The starting design was a 74-residue minibinder with two helices, both lying against A-type ATP synthase subunit F from Candidatus Micrarchaeum acidiphilum ARMAN-2.

Target sequence: MEFEKIAVVGEPELVLGFKLIGIGDVFMEKDDSAVERLFSLIESKGYGLIMASESIRPHLQPASLKLIDTSLKPLVVFIPLPGENEEQESVEKLAKRVLGVDIQKLK

Starting binder: QALSEEEIREIALEALELLRRAFRNRERILEKFSDEHREEAVKFLGSYEDFAAKAIIKKAKKIMKELEEEEEDQ

Co-folded model of the target and the binder:
Amino acid sequence: MEFEKIAVVGEPELVLGFKLIGIGDVFMEKDDSAVERLFSLIESKGYGLIMASESIRPHLQPASLKLIDTSLKPLVVFIPLPGENEEQESVEKLAKRVLGVDIQKLK
Amino acid sequence: QALSEEEIREIALEALELLRRAFRNRERILEKFSDEHREEAVKFLGSYEDFAAKAIIKKAKKIMKELEEEEEDQ
């Protein structure tokens, strides 16, 4: 099975949880170092999904943020620290509304 | 550069599947916690998966909305 991998960049509070889950490519970096890491991962083309801390966003130049916002392979998403974002809609309901699919929740 | 909503949905679904595969070994990881701490570990790990899944879906929504707005400007 030749699938793209996941990478995570951000603060220890964010990335250690993903490392515990089993994601091998986690990078504890912040500020300008995290920006450099993020673009290196994008340019490597070895990932289908890159997750970056929301704290990295203010350090990106507008042109760089636009490149990230339009990237689809890899898909780049920004993740808040646990407890900071309160999306009220469940993953299942959001996926149905936005993507038109019924995601069966794993128990 | 010209994208359809269908293409954006497919990319988002691929990303969700990658995330789901990454979390597949959750049970093995949970075995490393004592019974006393396992419930907390379950909530902790579940919150990480939820955050990432929601971010992927919200990213897809944003891109589809921007595509819709570009079409209206024509």

Helix 1 touched the target at Leu72 and Leu99 and ran on toward Ile6, Ile21 and Ile23. Helix 2 covered the target's Gly17 and Phe18, crossed its strands at Leu49, Leu75 and Val77, and lay along its helix from Val91 to Val98. Binder lysines paired with target Asp69 and Glu87.

All structures and outcomes here were predicted computationally, and none was tested in the lab. Each round mutated the best design so far, called the template, and was compared with it.

Round 1 tried R21E in helix 1, where the arginine only grazed target Phe3. Predicted affinity was essentially unchanged, and the template stayed. The glutamate found no steady partner, suggesting that this position contributed little.

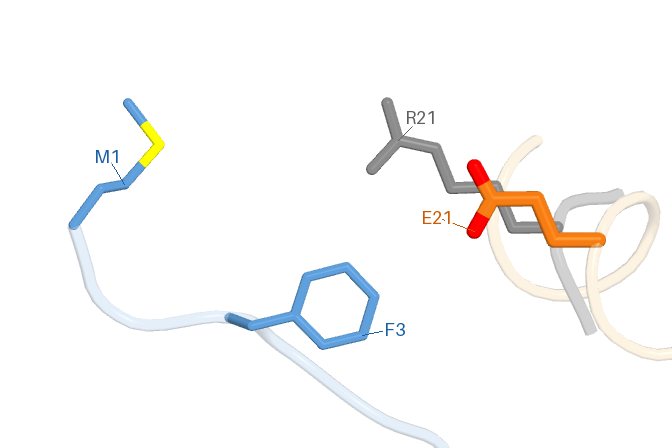
R21E beside target Met1 and Phe3, with the old side chain in gray, the new one in orange and target residues in blue. Each close-up shows one of several predicted models, with close polar atoms joined by dashes; only those that persist from model to model count as bonds in the text.

Round 2 made F44Q/K59F in helix 2. Phe44 had rested on target Gly17, while Lys59 lay against target Asp69, Leu75 and Val77 and hydrogen-bonded to the backbone of Val76. The pair was a predicted loss and was dropped. The variant could not be placed reliably on the target. Removing the ring over the glycine or forcing one in beside the aspartate could each have been responsible.

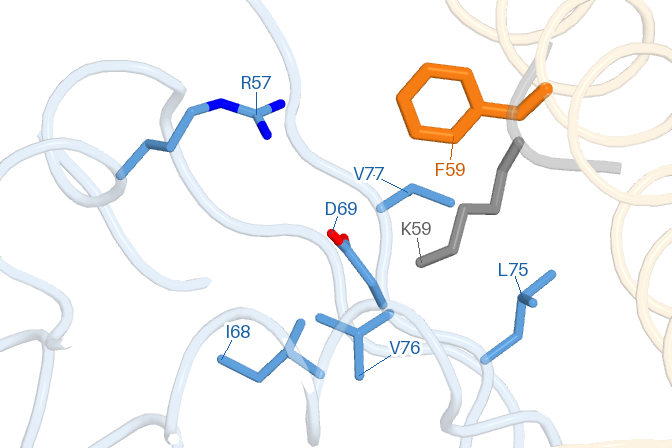
K59F laid onto the template's pose, with target Arg57, Asp69, Leu75 and Val77.

In round 3, K58R replaced a helix 2 lysine that touched target Leu94 and formed a salt bridge with Glu87. The result was level with the template and was not kept. Arginine merely brushed target Leu94 and lost the salt bridge, so that ion pair was probably dispensable.

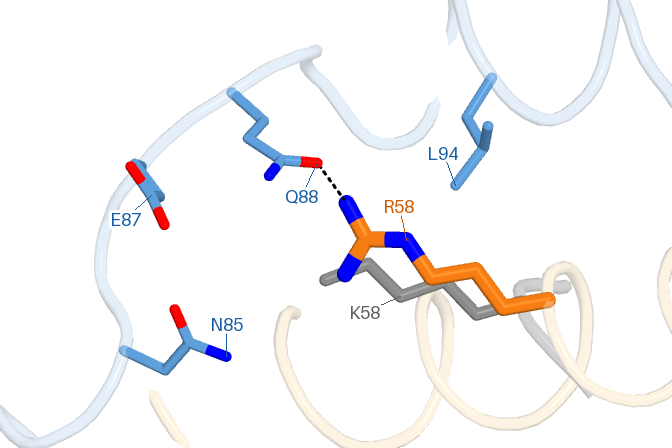
K58R near target Asn85, Glu87, Gln88 and Leu94.

Round 4 tested M64F, late in helix 2, where methionine contacted target Val98. Predicted affinity held steady, leaving the template in place. Phenylalanine met the same valine, and binder Arg9 gained a hydrogen bond to the backbone of target Leu99. Apparently either hydrophobic side chain served here.

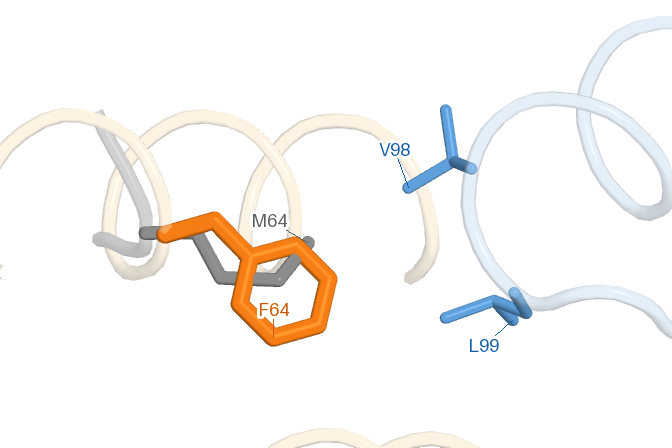
M64F beside target Val98 and Leu99.

Round 5 combined L45F/I56Y in helix 2. Leu45 had sat against target Ile21, and Ile56 against the target's strand residues Leu49 and Leu75. Predicted affinity fell sharply, and both mutations were discarded. No dependable binding arrangement emerged. Aromatic rings may have been too bulky for spaces that fitted aliphatic chains, though neither mutation was tested alone.

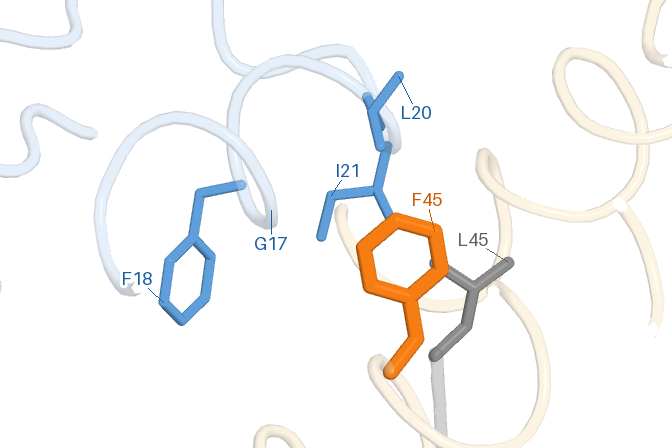
L45F with target Gly17, Phe18, Leu20 and Ile21.

Round 6 changed both helices with A22T/F44Y, at residues that touched target Ile23 and Gly17, respectively. There was no clear predicted gain or loss, so the template stood. Thr22 reached target Ile6 as well as Ile23, and Tyr44 hydrogen-bonded to the backbone of target Glu13. The new interactions may simply have offset the lost packing on the glycine.

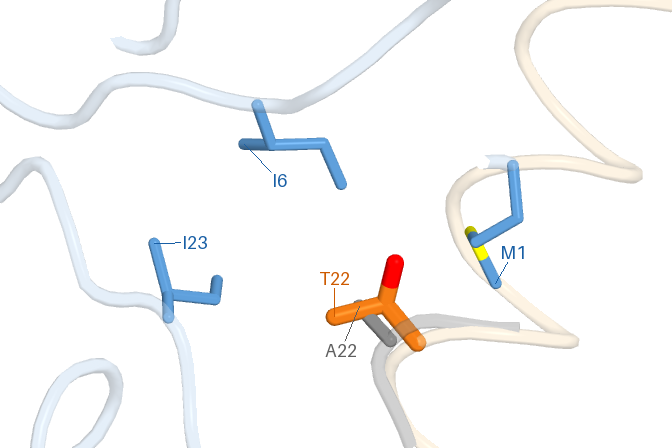
A22T near target Met1, Ile6 and Ile23.

Round 7 introduced Y48L in helix 2. The tyrosine had contacted target Leu14, Gly17, Phe18 and Pro82, with hydrogen bonds to the backbone of Glu13 and Leu14. Predicted affinity rose, and this became the template. Leucine kept only target Gly17 and Phe18, but binder Ile8 now met target Leu72, binder Phe33 met target Leu20, and binder Lys59 formed a salt bridge with target Asp69. The smaller side chain plausibly let the whole binder settle better, outweighing the lost hydrogen bonds.

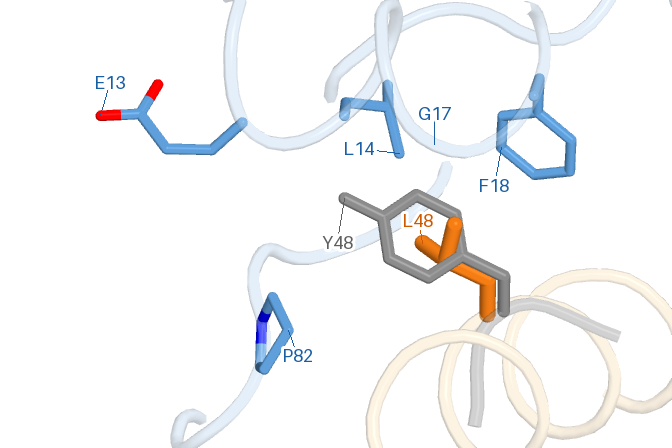
Y48L among target Glu13, Leu14, Gly17, Phe18 and Pro82.

Round 8 tried I11W/A55V. Ile11 in helix 1 had leaned on target Leu72, and Ala55 in helix 2 on target Val77. The variant was far inferior by the score and was set aside. Its placement was too uncertain to read contacts from. Both mutations added volume at the interface, so crowding at either site was a reasonable suspect.

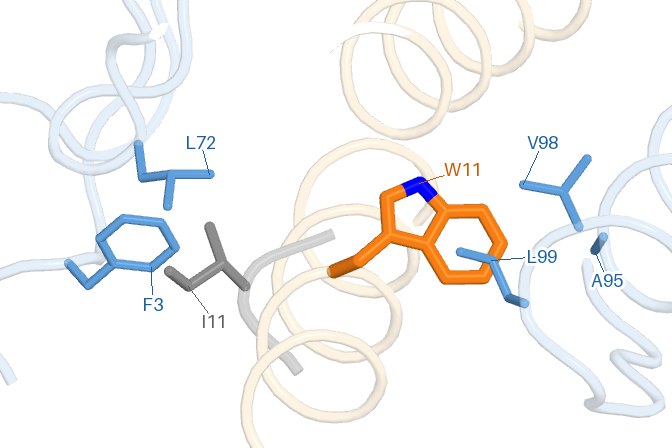
I11W laid onto the template's pose, with target Phe3, Leu72, Val98 and Leu99.

Round 9 paired K58D/A60I in helix 2. Lys58 still contacted target Glu87 and Leu94, whereas Ala60 scarcely reached target Leu99. The prediction hardly moved, and neither mutation was retained. Asp58 gave up the salt bridge, and Ile60 made only glancing contact with target Leu72, Leu75 and Leu99. Even charge reversal at position 58 seemed tolerable in this pairing.

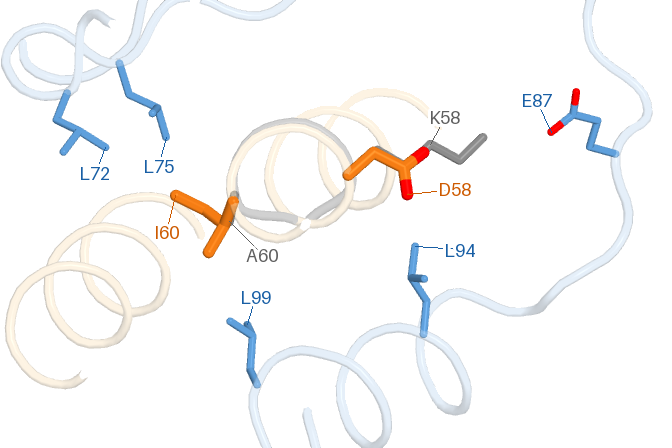
K58D/A60I with target Leu72, Leu75, Glu87, Leu94 and Leu99.

In round 10, I8W/E66N altered a helix 1 isoleucine resting on target Leu72 and a helix 2 glutamate skimming target Thr70. Predicted affinity fell, so the template remained. Trp8 still touched that leucine and Asn66 had no steady partner. Elsewhere, binder Ile63 lost target Leu72, binder Ile57 lost target Leu99, and binder Lys59 lost its salt bridge. The tryptophan may have displaced neighbouring packing, although its effect was not isolated.

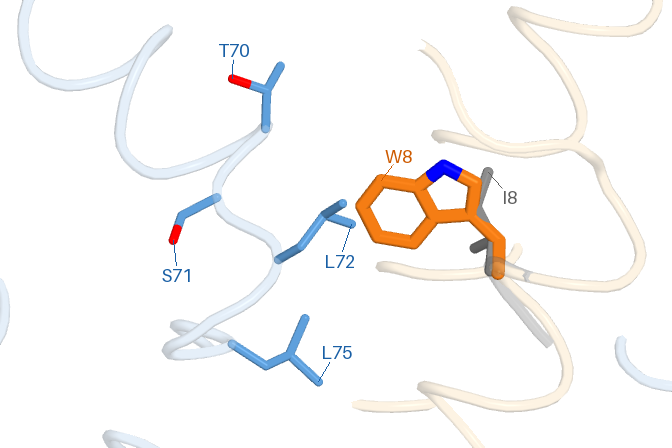
I8W beside target Thr70, Ser71, Leu72 and Leu75.

Round 11 made L18F in helix 1, where leucine nestled against target Phe3, Glu4 and Ile6. This was inferior by the score and went no further. The ring contacted target Lys5 in place of Phe3, and binder Lys54 lost a hydrogen bond to the backbone of target Glu87. Leucine's shape probably suited the start of this strand better than a flat ring.

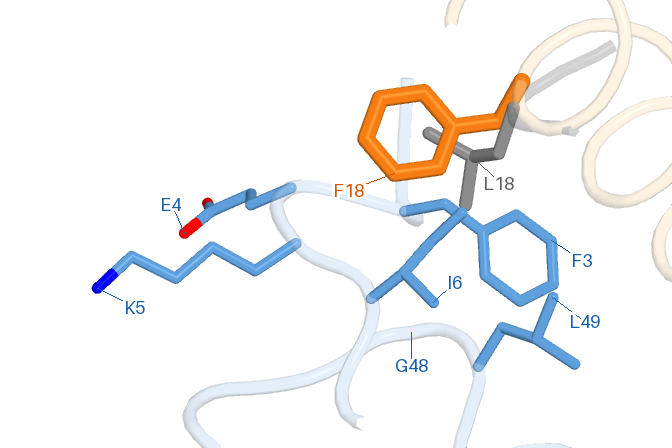
L18F with target Phe3, Glu4, Lys5 and Ile6.

Round 12 tested K59Q/I63M in helix 2. Lys59 had paired with target Asp69, touched Leu75 and Val77, and hydrogen-bonded to the backbone of Ile68 and Val76. Binder Ile63 had contacted target Leu72. The outcome was a predicted gain, and both mutations entered the template. Gln59 kept target Val77 and hydrogen-bonded to the backbone of Asp69, while Met63 spread over target Thr70, Leu72 and Leu75. Flexible methionine may have followed this surface more closely while glutamine preserved a polar link, but the credit belonged to the pair.

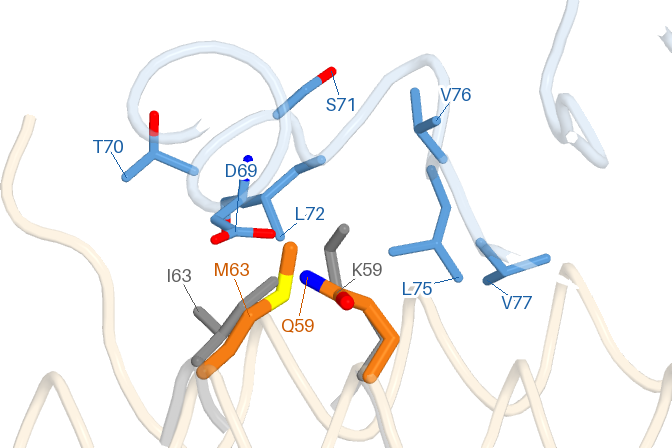
K59Q/I63M against target Asp69, Thr70, Leu72, Leu75 and Val77.

Round 13 brought I11S/F51L. Ile11 had been lying on target Leu72 and Leu75, and Phe51 in helix 2 on target Asn85. The variant was superior by the score and took over as template. Ser11 stayed against target Leu72 and hydrogen-bonded to its backbone, while Leu51 reached target Ile79, Pro80, Pro82 and Asn85. The added hydrogen bond, a closer fit of leucine where the target's strand became a loop, or both could explain it.

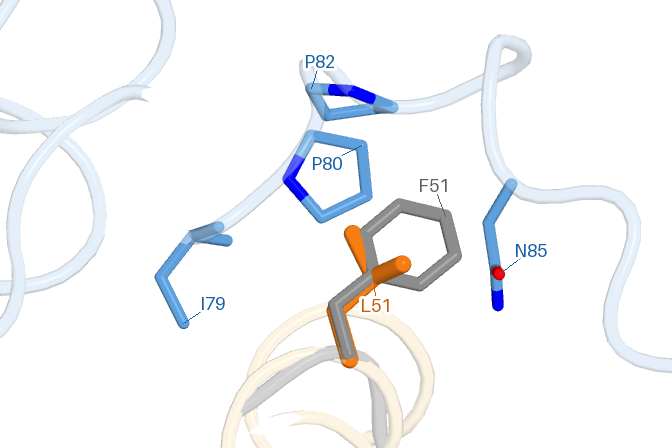
F51L among target Ile79, Pro80, Pro82 and Asn85.

Round 14 tried S11M/I57R, replacing the serine bonded to target Leu72 and a helix 2 isoleucine seated on target Leu94, Ala95 and Val98. A large predicted loss followed, and the pair was rejected. The binder shifted, with Met11 touching target Leu72 and Lys73, Arg57 holding no steady contact, and binder Arg9 and Ala12 losing interactions with target Leu99. A charge facing that hydrophobic patch seemed the likelier cause, though losing the serine's hydrogen bond may have contributed.

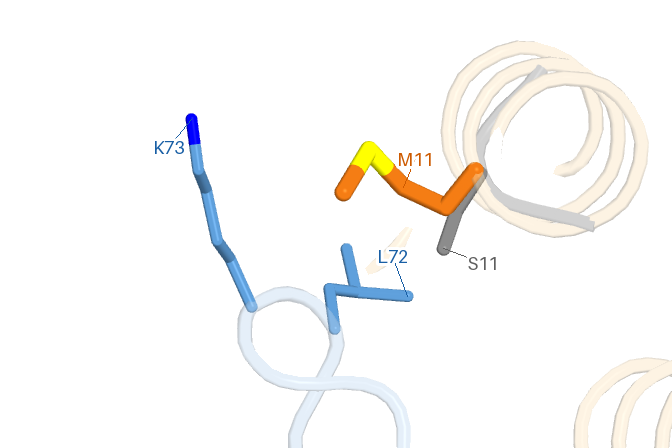
S11M near target Leu72 and Lys73, with the old binder laid onto the new pose.

Round 15 reversed two charges with R21D/K61E. Arg21 had touched target Phe3, and Lys61 in helix 2 lay on target Val98, close to the similarly charged Arg97. Predicted affinity stayed about the same, as did the choice of template. Asp21 lost contact, while Glu61 kept target Val98 and formed a salt bridge with Arg97. Such pairs often yield little when water competes for the charges, or the two mutations may have cancelled.

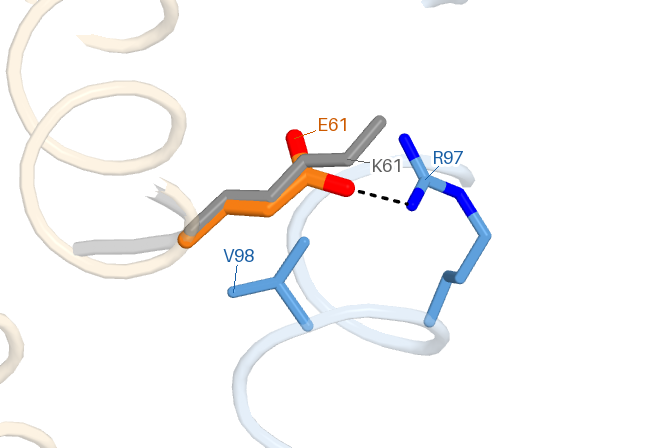
K61E beside target Arg97 and Val98.

In round 16, R20L replaced a helix 1 arginine that lay against target Leu106 and hydrogen-bonded to its backbone. Predicted affinity rose, and the mutation was carried forward. The new leucine contacted target Ile103, Leu106 and Lys107, while binder Leu13, Ala15 and Glu17 picked up target Leu99, Leu75 and Leu106, respectively. A compact nonpolar side chain likely gave the target's C-terminal segment a better surface to rest on.

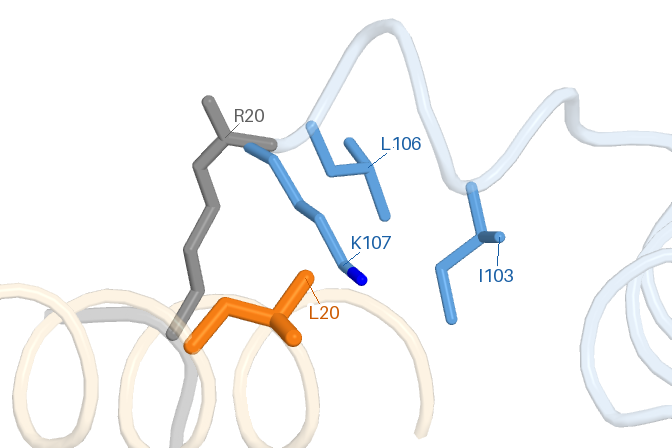
R20L with target Ile103, Leu106 and Lys107.

Round 17 made L51E, at the leucine lying among target Ile79, Pro80, Pro82 and Asn85. Predicted affinity fell steeply, so leucine stayed. No trustworthy complex was obtained. Since this mutation came alone, the position clearly mattered, presumably because glutamate would have to shed water against a largely nonpolar surface.

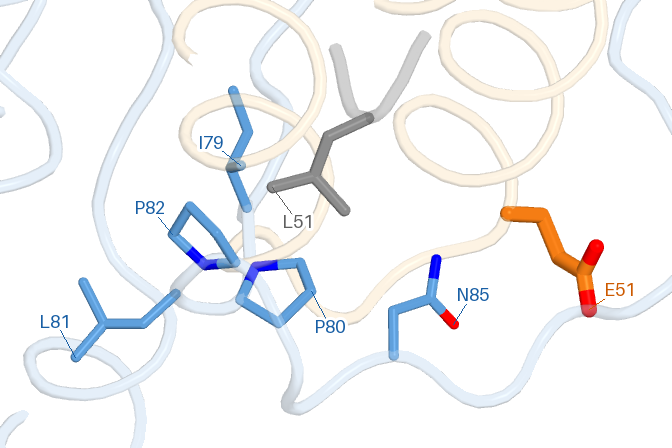
L51E laid onto the template's pose, with target Ile79, Pro80, Leu81, Pro82 and Asn85.

Round 18 combined I57V/K58R. Ile57 had rested on target Leu94, Ala95 and Val98, while Lys58 touched target Leu94, paired with Glu87 and hydrogen-bonded to Asn85. The variant roughly tied with the template and was not adopted. Val57 held the same patch and added target Leu99, whereas Arg58 made only faint contacts. A slightly smaller branched hydrophobe appeared sufficient at position 57.

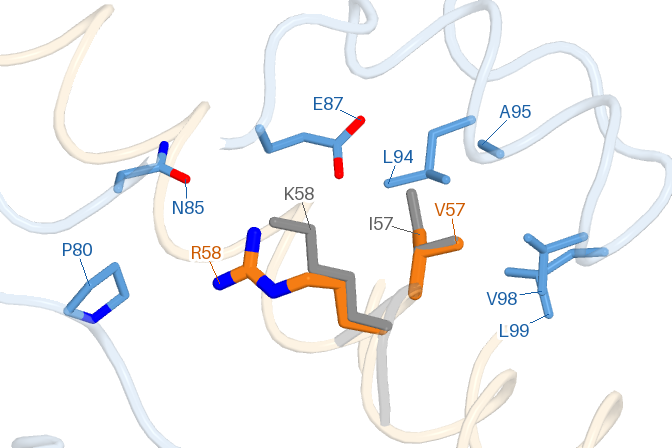
I57V/K58R with target Glu87, Leu94, Ala95, Val98 and Leu99.

Round 19 tested K54R/K58R in helix 2. Lys54 had stretched along target Glu87, Ser90, Val91 and Leu94, hydrogen-bonding to the backbone of Glu89, and Lys58 still met target Asn85, Glu87 and Leu94. The predicted effect was neutral, and the template was retained. Arg54 kept target Val91 and the backbone bond and formed a salt bridge with Glu87, which Arg58 now hardly reached. One ion pair may have stood in for the other.

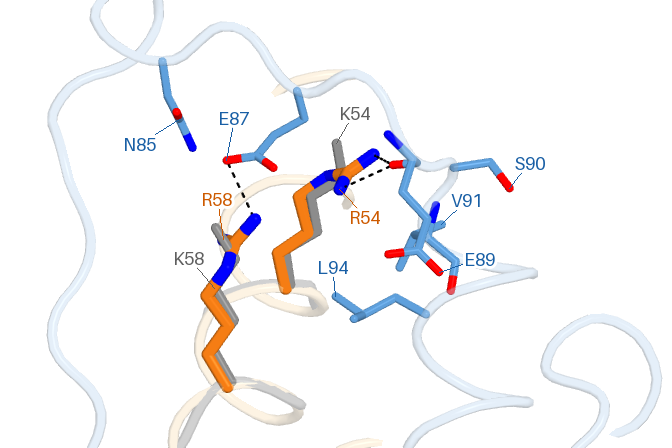
K54R/K58R near target Asn85, Glu87, Glu89, Val91 and Leu94.

The best design overall carried I11S/R20L/Y48L/F51L/K59Q/I63M. It was far superior to the start by the score, and its interface was predicted with confidence.

Final binder: QALSEEEIRESALEALELLLRAFRNRERILEKFSDEHREEAVKFLGSLEDLAAKAIIKQAKKMMKELEEEEEDQ

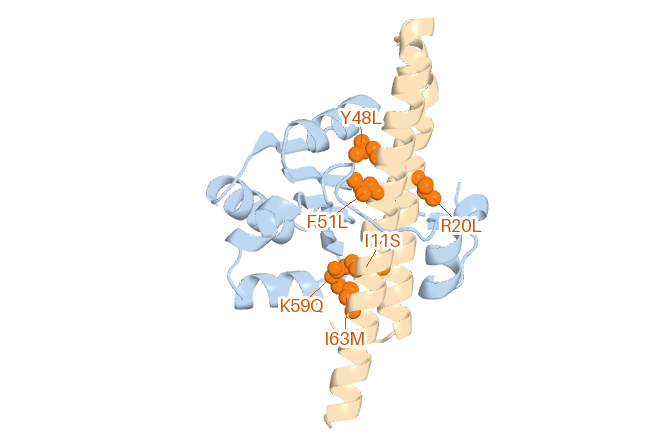
The final complex, with the target in pale blue, the binder in pale orange and side chains that differ from the start as orange spheres.

For this target, the predictions favored a broad face of medium-sized aliphatic side chains. That meant leucine at binder position 18 against target Phe3 and Ile6, at 20 against target Ile103 and Leu106, at 48 against target Gly17 and Phe18, and at 51 against target Ile79 to Pro82. Position 57 suited isoleucine or valine against the target's Leu94 to Val98 stretch, and binder Ala55 and Ile56 covered the strands. Around target Asp69 to Leu72, the preferred binder had neutral hydrogen-bonding residues, Ser11 and Gln59, along with flexible Met63, though each arrived with a second mutation.

The predictions argued against an acidic residue at binder position 51, probably against charge at 57, and against phenylalanine at 18. Added bulk at 8, 11, 45, 55, 56 and 59 was also suspect, on the weaker evidence of paired mutations. Rearranging charged residues at 21, 54, 58 and 61 made little difference, so predicted affinity seemed to depend more on well-fitted hydrophobic packing than on salt bridges.